The starting design is a nanobody modelled against bacterial citrate lyase acyl carrier protein, where it lies across the target's β-strands. All structures and outcomes described here are computed predictions, untested by experiment.

Target sequence: MEIRKSAVAGTLESSDVQIMLSAGNNGIEFELVSDVAKQFGDAIKETITDVLNTYGVTDAAVSVVDKGALDMVIRARAIAVVQRALDIVDTPNWEVL

Starting design: QVQLVESGGALVQPGGSLRLSCAASGFVSSILIMRWYRQAPGKEREWVAGIYVVLGSPSYEDSVKGRFTISRDDARNTVYLQMNSLKPEDTAVYYCAAITPDEDDPDYLSDYWGQGTQVTVSS

In silico complex, binder last:
Amino acid sequence: MEIRKSAVAGTLESSDVQIMLSAGNNGIEFELVSDVAKQFGDAIKETITDVLNTYGVTDAAVSVVDKGALDMVIRARAIAVVQRALDIVDTPNWEVL
Amino acid sequence: QVQLVESGGALVQPGGSLRLSCAASGFVSSILIMRWYRQAPGKEREWVAGIYVVLGSPSYEDSVKGRFTISRDDARNTVYLQMNSLKPEDTAVYYCAAITPDEDDPDYLSDYWGQGTQVTVSS
């Protein structure tokens, strides 16, 4: 699926994560800021990549500011931002493909 | 709205240094990220460097790591790109961009662009 608009989800507050998603042309590229990037940066990227792949997004620019979010928060924000960027927040479930 | 004014583009020799500036004005408190892009003749515009405004955290494209440094002056709402060890391959028009929440729907992003400044590295 193709990104239609650049979108954002989440905040810069403690225990939250802000994810910005834009169109890309060279796979999924990350710009990550996190106090725990050395220890958990790969896990943060993996969670967001898994969500993007679930929505069929193969090319994107992803900017992430993590303020200590749990994995379930990261996943929720990733789902929200990808739905916004694909313009499908209110789209009915489509069973074909 | 945000307005961006770039400056500092010049002709330099290989191995030389140059500092670009991007002054932001308008609703600058809403800016989330400032970025530098470049576009060489006959090529697509490519991302070079970015900085998160609130955190001051920089990021770089691989080919410029160690040679370029992005920084900002919060008091002047100005972002700099210090370019060292310049190569002919760095020849391009350099663009500054600011990324903000959209004015009508903050779930979306708007981007603002400067006019571009020419950097030429002559052999």

Numbering is sequential along each chain, with no antibody scheme. In the binder's CDR3, D107 and L109 form backbone hydrogen bonds with target V8 and S6. D107 also makes a salt bridge with target R84, Y108 rests against target K5, A7 and R84, and the L109 side chain sits among target S6, A7, V8 and M20.

In CDR1, L32 and I33 touch target M20, while R35 pairs with target E31 and hydrogen bonds to target S63. CDR2 covers target L12, E31, V33 and V65, and framework residue E44 hydrogen bonds to target N25. Each step makes substitutions in the parent sequence, meaning the best binder so far.

## Step 1: positions 52 and 110

With Y52->I and S110->N, predicted affinity rises, and both substitutions enter the parent sequence. The smaller I52 still touches target E31 and V65 but gives up the tyrosine's contact with target V33 and its hydrogen bond to the V64 backbone. Position 110 has no lasting contact in either form.

Elsewhere, binder R35 and the R45 backbone gain hydrogen bonds to target S22 and N25, and binder W47 meets target E29. Binder S57 loses its packing against target V33, and S59 its hydrogen bond to target E31. The nanobody may be settling more favorably on the strands, though neither substitution is tested alone.

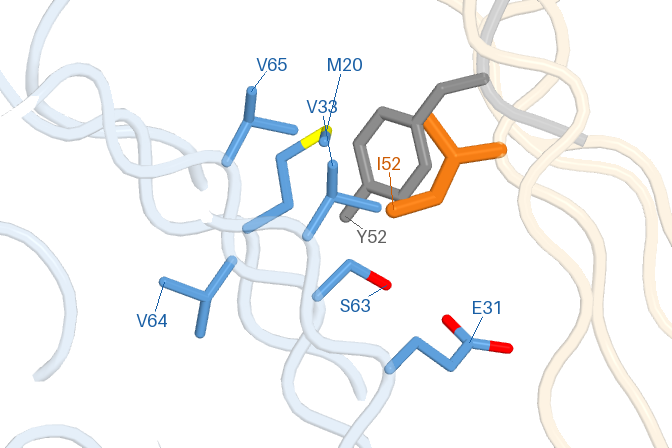
Y52->I, with the old side chain in gray, the new one in orange, and target residues including E31, V33 and V65 in blue. The close-ups each come from a single predicted structure, whose polar contacts are dashed; the description keeps to bonds found in a majority of the models.

## Step 2: positions 59 and 108

S59->K and Y108->E make predicted binding far weaker, and the variant cannot be placed reliably on the target. In the parent sequence, S59 touches target E31 and Y108 lies against target K5, A7 and R84. Both new charges look complementary to their neighbors, but that may not make up for losing a broad aromatic surface.

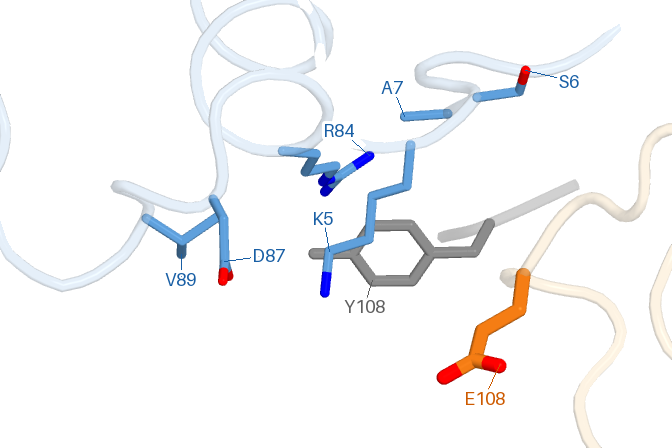
Y108->E, overlaid on the parent's pose, near target K5, A7 and R84.

## Step 3: positions 35, 55, 108 and 111

The combination of R35->Y, L55->T, Y108->R and D111->E is a much poorer predicted binder, with no dependable pose. Tyrosine cannot reproduce R35's salt bridge to target E31, and arginine at 108 would bring positive charge beside target K5 and R84. L55's hydrophobic contact with target V33 and V65 and D111's hydrogen bond to target S6 may also suffer.

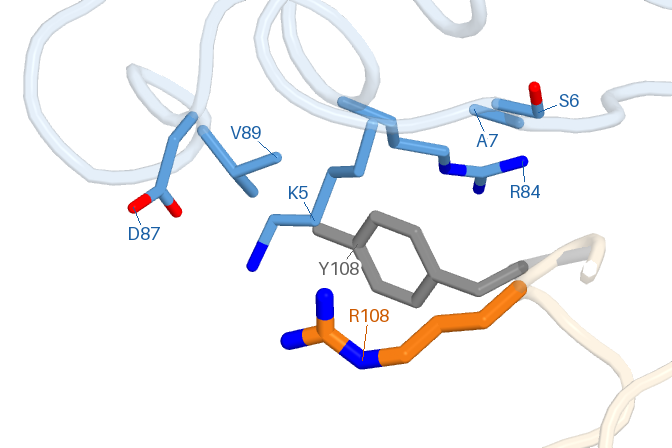
Y108->R beside target K5, A7 and R84, shown in the parent's pose.

## Step 4: positions 108 and 109

Y108->V with L109->Y is predicted to impair binding severely. No clear binding mode emerges, so only the old contacts offer an explanation. Valine probably covers less of target K5, A7 and R84 than the ring does, while tyrosine may be too large for leucine's place between target V8 and M20.

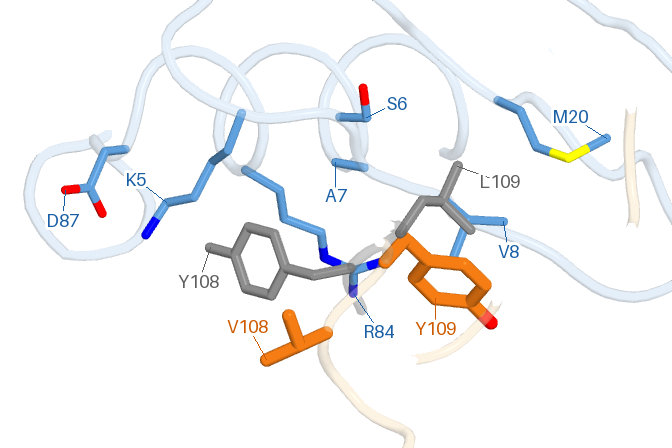
Y108->V and L109->Y, laid onto the parent's pose, with target K5 through V8, M20 and R84.

## Step 5: positions 32 and 107

After L32->Q and D107->E, predicted affinity is about the same, and the parent sequence stays as it is. Q32 only grazes target M20, which suggests that the leucine's packing there matters little. E107 retains both the backbone bond to target V8 and the salt bridge to target R84, so the site appears to accept either acidic side chain.

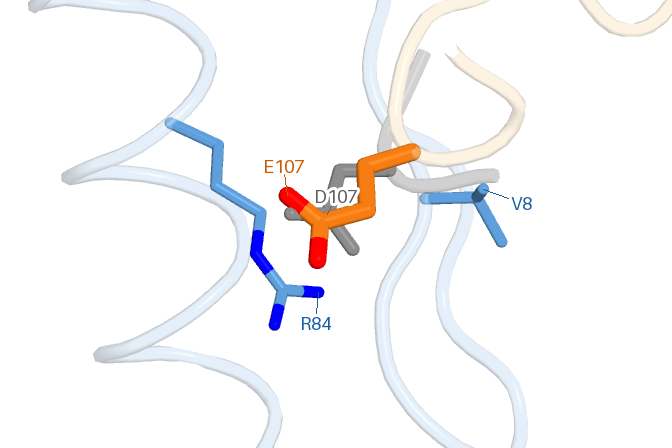
D107->E with target V8 and R84.

## Step 6: positions 35 and 107

When R35->H accompanies D107->Y, predicted affinity falls sharply and the binder's placement becomes uncertain. The pair removes the charged partners of target E31 and R84. Histidine is shorter than arginine and mostly neutral, so it is unlikely to hold E31 while also reaching target S22 and S63.

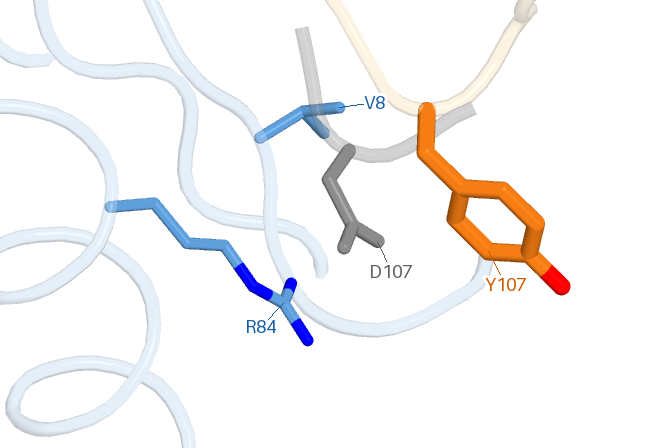
D107->Y near target V8 and R84, superimposed on the parent's pose.

## Step 7: positions 35 and 108

R35->K and Y108->E give a far poorer predicted binder that has no well-defined position on the target. Lysine keeps the positive charge but lacks the branched guanidinium group with which arginine can engage target S22, E31 and S63 together. Y108->E also appears in step 2, so losing the ring could explain the result without any penalty from lysine.

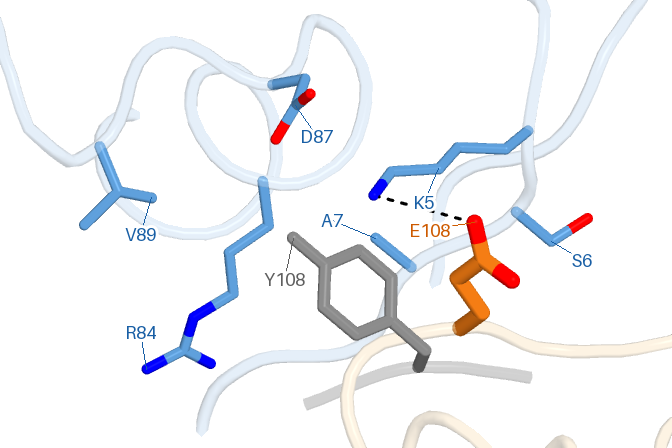
Y108->E among target K5, A7, R84 and D87.

## Step 8: positions 35, 55, 107 and 109

With R35->F, L55->H, D107->Y and L109->Y, predicted binding is much weaker, and no trustworthy complex results. Aromatic rings replace the residues that form salt bridges with target E31 and R84. Bulkier, more polar side chains also replace the leucines facing target V65 and M20. Lost charge pairing and crowding are both plausible causes.

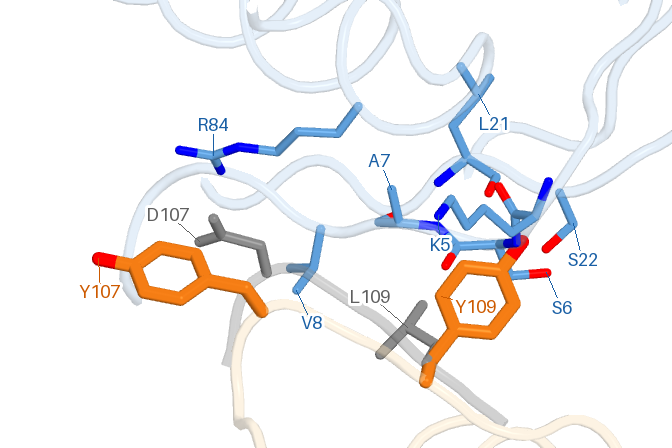
D107->Y and L109->Y in the parent's pose, near target S6, V8, S22 and R84.

## Step 9: positions 35, 55, 108 and 111

Together, R35->Y, L55->Q, Y108->D and D111->N are predicted to impair binding greatly, leaving the pose unresolved. As in step 3, the arginine facing target E31 and the ring lying on target K5, A7 and R84 disappear at once. The charge at 108 is now the opposite, which hints that what is removed matters more than what replaces it.

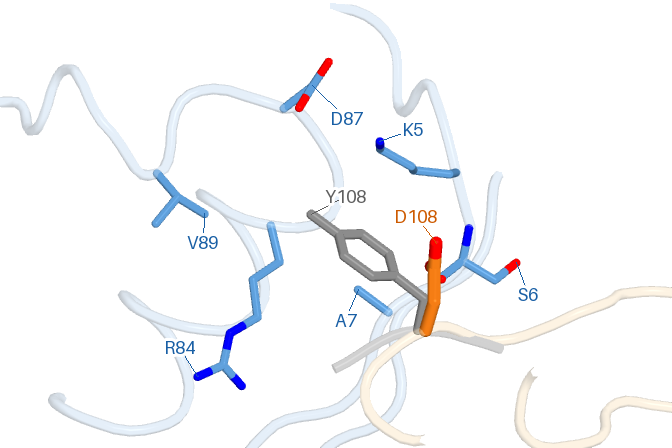
Y108->D, overlaid on the parent's pose, with target K5, A7 and R84.

## Step 10: positions 32, 55, 107 and 111

L32->Q, L55->V, D107->E and D111->T yield a better predicted binder, and all four are carried forward. Q32 and E107 behave as in step 5. V55 keeps contact with target V33 but not V65, T111 merely brushes target S6 where aspartate makes a hydrogen bond, and binder V54 now rests on target L12.

Since the substitutions at 32 and 107 are neutral as a pair, the gain points to L55->V, D111->T or both, at least in this combination. Each loses a contact, so the interface offers no clear explanation.

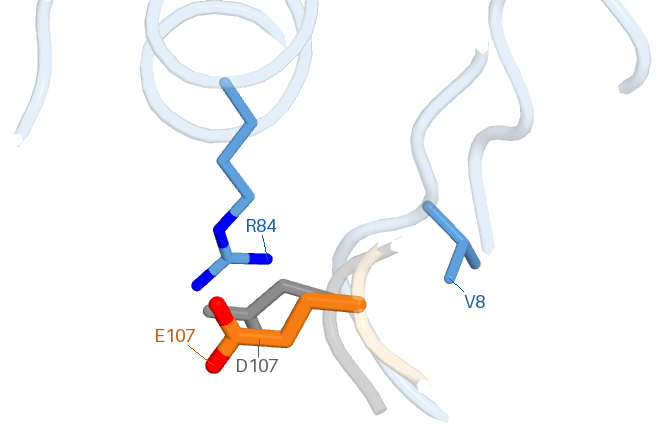
D107->E alongside target V8 and R84.

## Step 11: positions 54 and 109

With V54->F and L109->S, predicted affinity falls steeply. S109 keeps the backbone hydrogen bond to target S6 but loses all of leucine's packing against target S6, A7, V8 and M20. F54 makes no lasting contact, whereas valine touches target L12. Backbone pairing seems insufficient without the hydrophobic side chain, although position 54 may share in the loss.

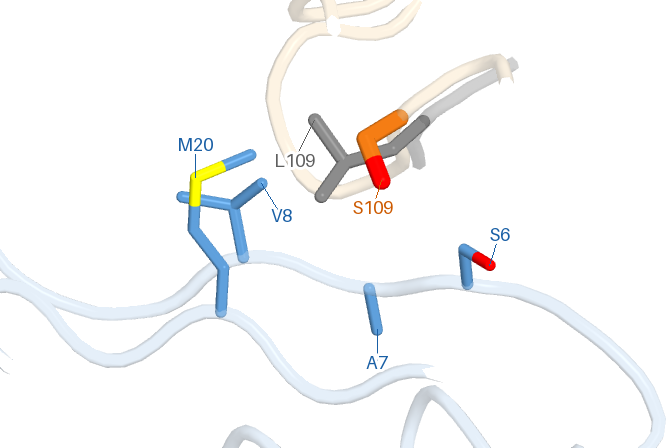
L109->S with target S6, A7, V8 and M20.

## Step 12: positions 51, 52, 57 and 109

I51->V, I52->T, S57->Y and L109->K leave predicted binding far weaker and the pose undetermined. Lysine would put a charge against nonpolar target V8 and M20, and threonine offers less hydrophobic surface where I52 meets target E31, S63 and V65. Binder I51 and S57 have only marginal contacts, so their part is hard to judge.

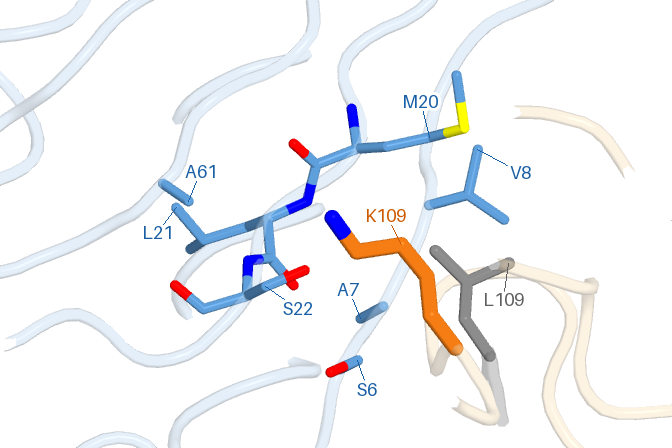
L109->K, placed in the parent's pose, near target S6, V8 and M20.

## Step 13: positions 52 and 109

Pairing I52->M with L109->Y produces a much poorer predicted binder, without a reliable placement. Methionine stays hydrophobic beside target V65, though it is more flexible than isoleucine. Tyrosine at 109 also accompanies the large losses in steps 4 and 8, strengthening the inference that it fits badly against target V8 and M20.

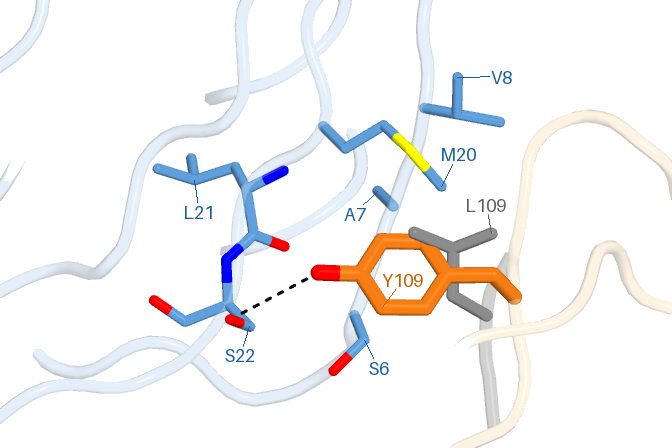
L109->Y beside target S6, V8, M20 and S22.

## Step 14: positions 32, 50, 107 and 109

For Q32->I, G50->N, E107->S and L109->I, predicted affinity falls a long way, and the complex is poorly defined. Serine cannot form the salt bridge with target R84, and asparagine adds a side chain close to target E31. Isoleucine branches nearer the backbone than leucine and may fit differently, but its effect cannot be separated from the others.

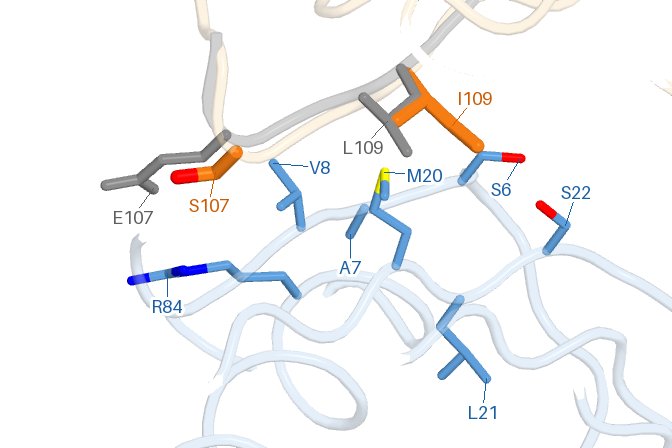
E107->S and L109->I, superimposed on the parent's pose, with target V8, M20 and R84.

## Step 15: positions 50 and 51

G50->E and I51->Q are predicted to impair binding heavily, with no settled pose. Both original residues only skim target E31. Glutamate at 50 could crowd and repel that acidic residue. Position 51 usually points into a nanobody's core, where polar glutamine might disturb the support for CDR2.

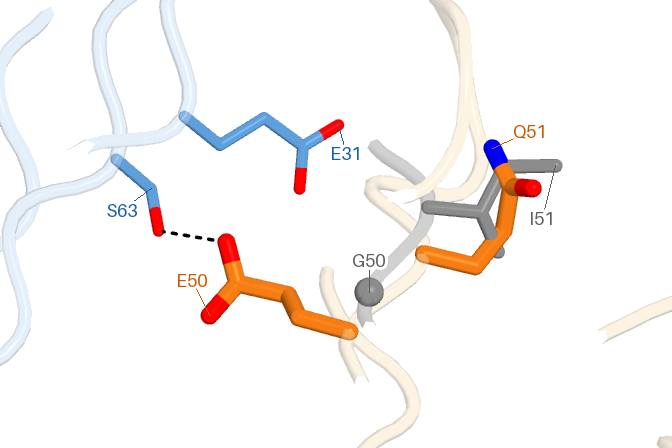
G50->E and I51->Q near target E31 and S63.

## Step 16: positions 33 and 57

With I33->V and S57->G, predicted binding is stronger, and this variant becomes the parent sequence. Local contacts hardly change: binder V33 still lies against target M20, and G57, like serine, only grazes target V33.

Further away, binder E46 gains contact with target N26 and binder V55 with target V65. Binder E44 loses its hydrogen bond to target N25, and binder V54 leaves target L12. The smaller residues may allow a favorable shift in seating, but these exchanges do not establish the cause.

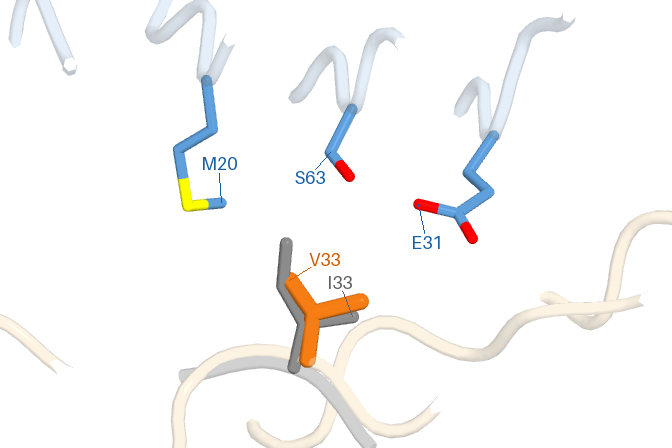
I33->V with target M20, E31 and S63.

## Step 17: positions 35 and 109

R35->H plus L109->F makes a far poorer predicted binder, whose position on the target is uncertain. Histidine probably gives up arginine's network with target S22, E31 and S63. Phenylalanine preserves hydrophobic character beside target V8 and M20, but its rigid ring may not fit. Either substitution could account for the loss.

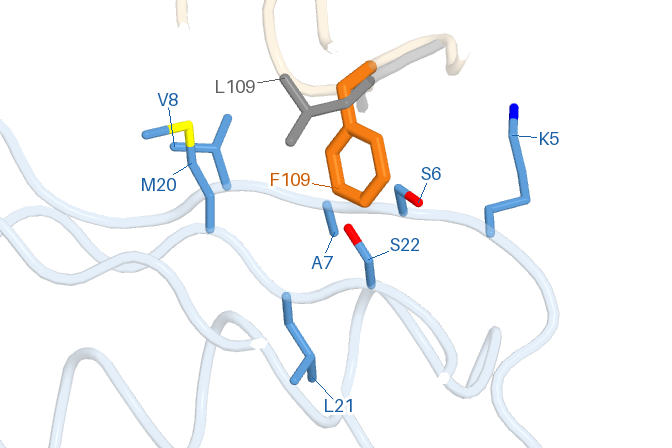
L109->F, laid onto the parent's pose, among target S6, A7, V8 and M20.

## Step 18: positions 51 and 59

Following I51->L and S59->V, predicted affinity falls. L51 still brushes target E31, and V59 lies against it as serine does. Binder E44 regains its hydrogen bond to target N25, binder E46 leaves target N26, and binder E61 moves away from the like charge of target E29. These mixed changes do not explain the decline, though valine may be a less suitable neighbor for a carboxylate than serine.

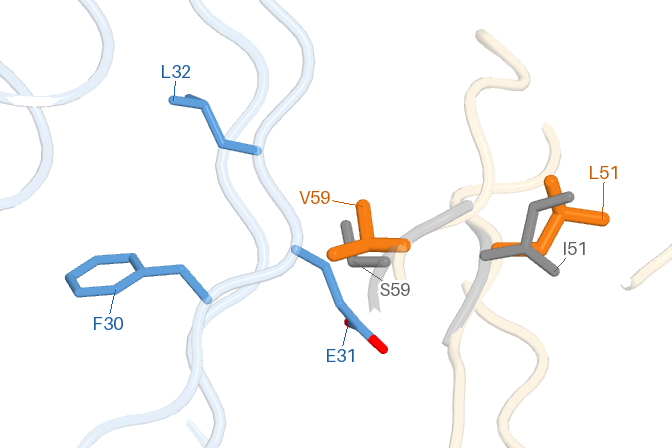
I51->L and S59->V beside target F30, E31 and L32.

## Step 19: positions 50 and 59

G50->K with S59->N leaves predicted binding much weaker, and no convincing pose emerges. Lysine could in principle pair with target E31, but binder R35 already does so, with I52 and S59 close by. Neutral, acidic and basic replacements for G50 all accompany large losses, which suggests a lack of room whatever the charge.

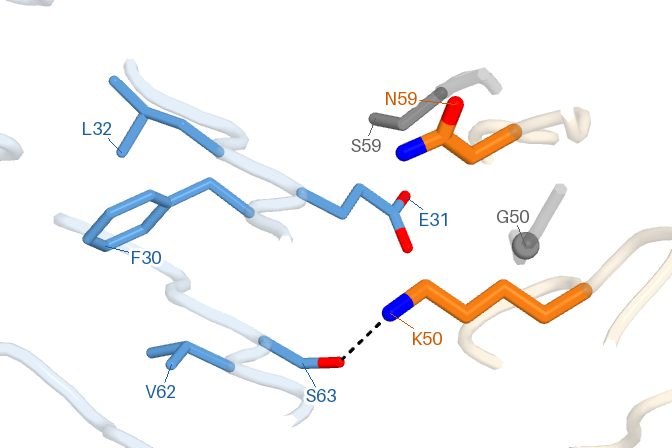
G50->K and S59->N with target F30, E31 and S63.

## The best design and what the predictions favor

The best design comes from step 16 and is a far better predicted binder than the start, with a confidently modelled interface. It carries L32->Q, I33->V, Y52->I, L55->V, S57->G, D107->E, S110->N and D111->T.

Final sequence: QVQLVESGGALVQPGGSLRLSCAASGFVSSIQVMRWYRQAPGKEREWVAGIIVVVGGPSYEDSVKGRFTISRDDARNTVYLQMNSLKPEDTAVYYCAAITPDEDDPEYLNTYWGQGTQVTVSS

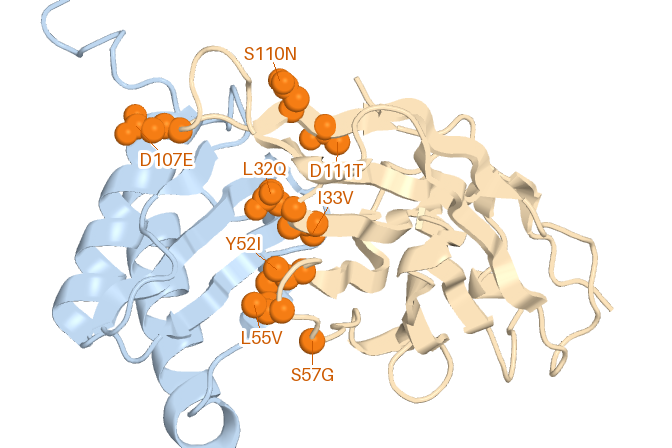
The whole final complex, with the target in pale blue, the binder in pale orange and the side chains that differ from the start as orange spheres.

The predictions favor a binder with two anchors, although every step combines substitutions and individual roles remain inferences. One is CDR3, whose backbone pairs with target S6 and V8. It calls for aspartate or glutamate at 107 to meet target R84, tyrosine at 108 to cover target K5, A7 and R84, and leucine at 109 against target V8 and M20. The other is binder R35, which engages target E31, S22 and S63, with glycine at 50 and serine at 59 apparently leaving it room.

Around these anchors, the predictions favor compact aliphatic side chains: binder V33 on target M20, I52 on target V65, and V55 on target V33 and V65. Binder positions 32, 57, 110 and 111 tolerate some change. Binder E61 remains close to the like charge of target E29, and changing it is untested. The changes to avoid are removing either salt bridge, giving up the ring at 108, adding a side chain at 50, and replacing L109, particularly with an aromatic, polar or charged residue.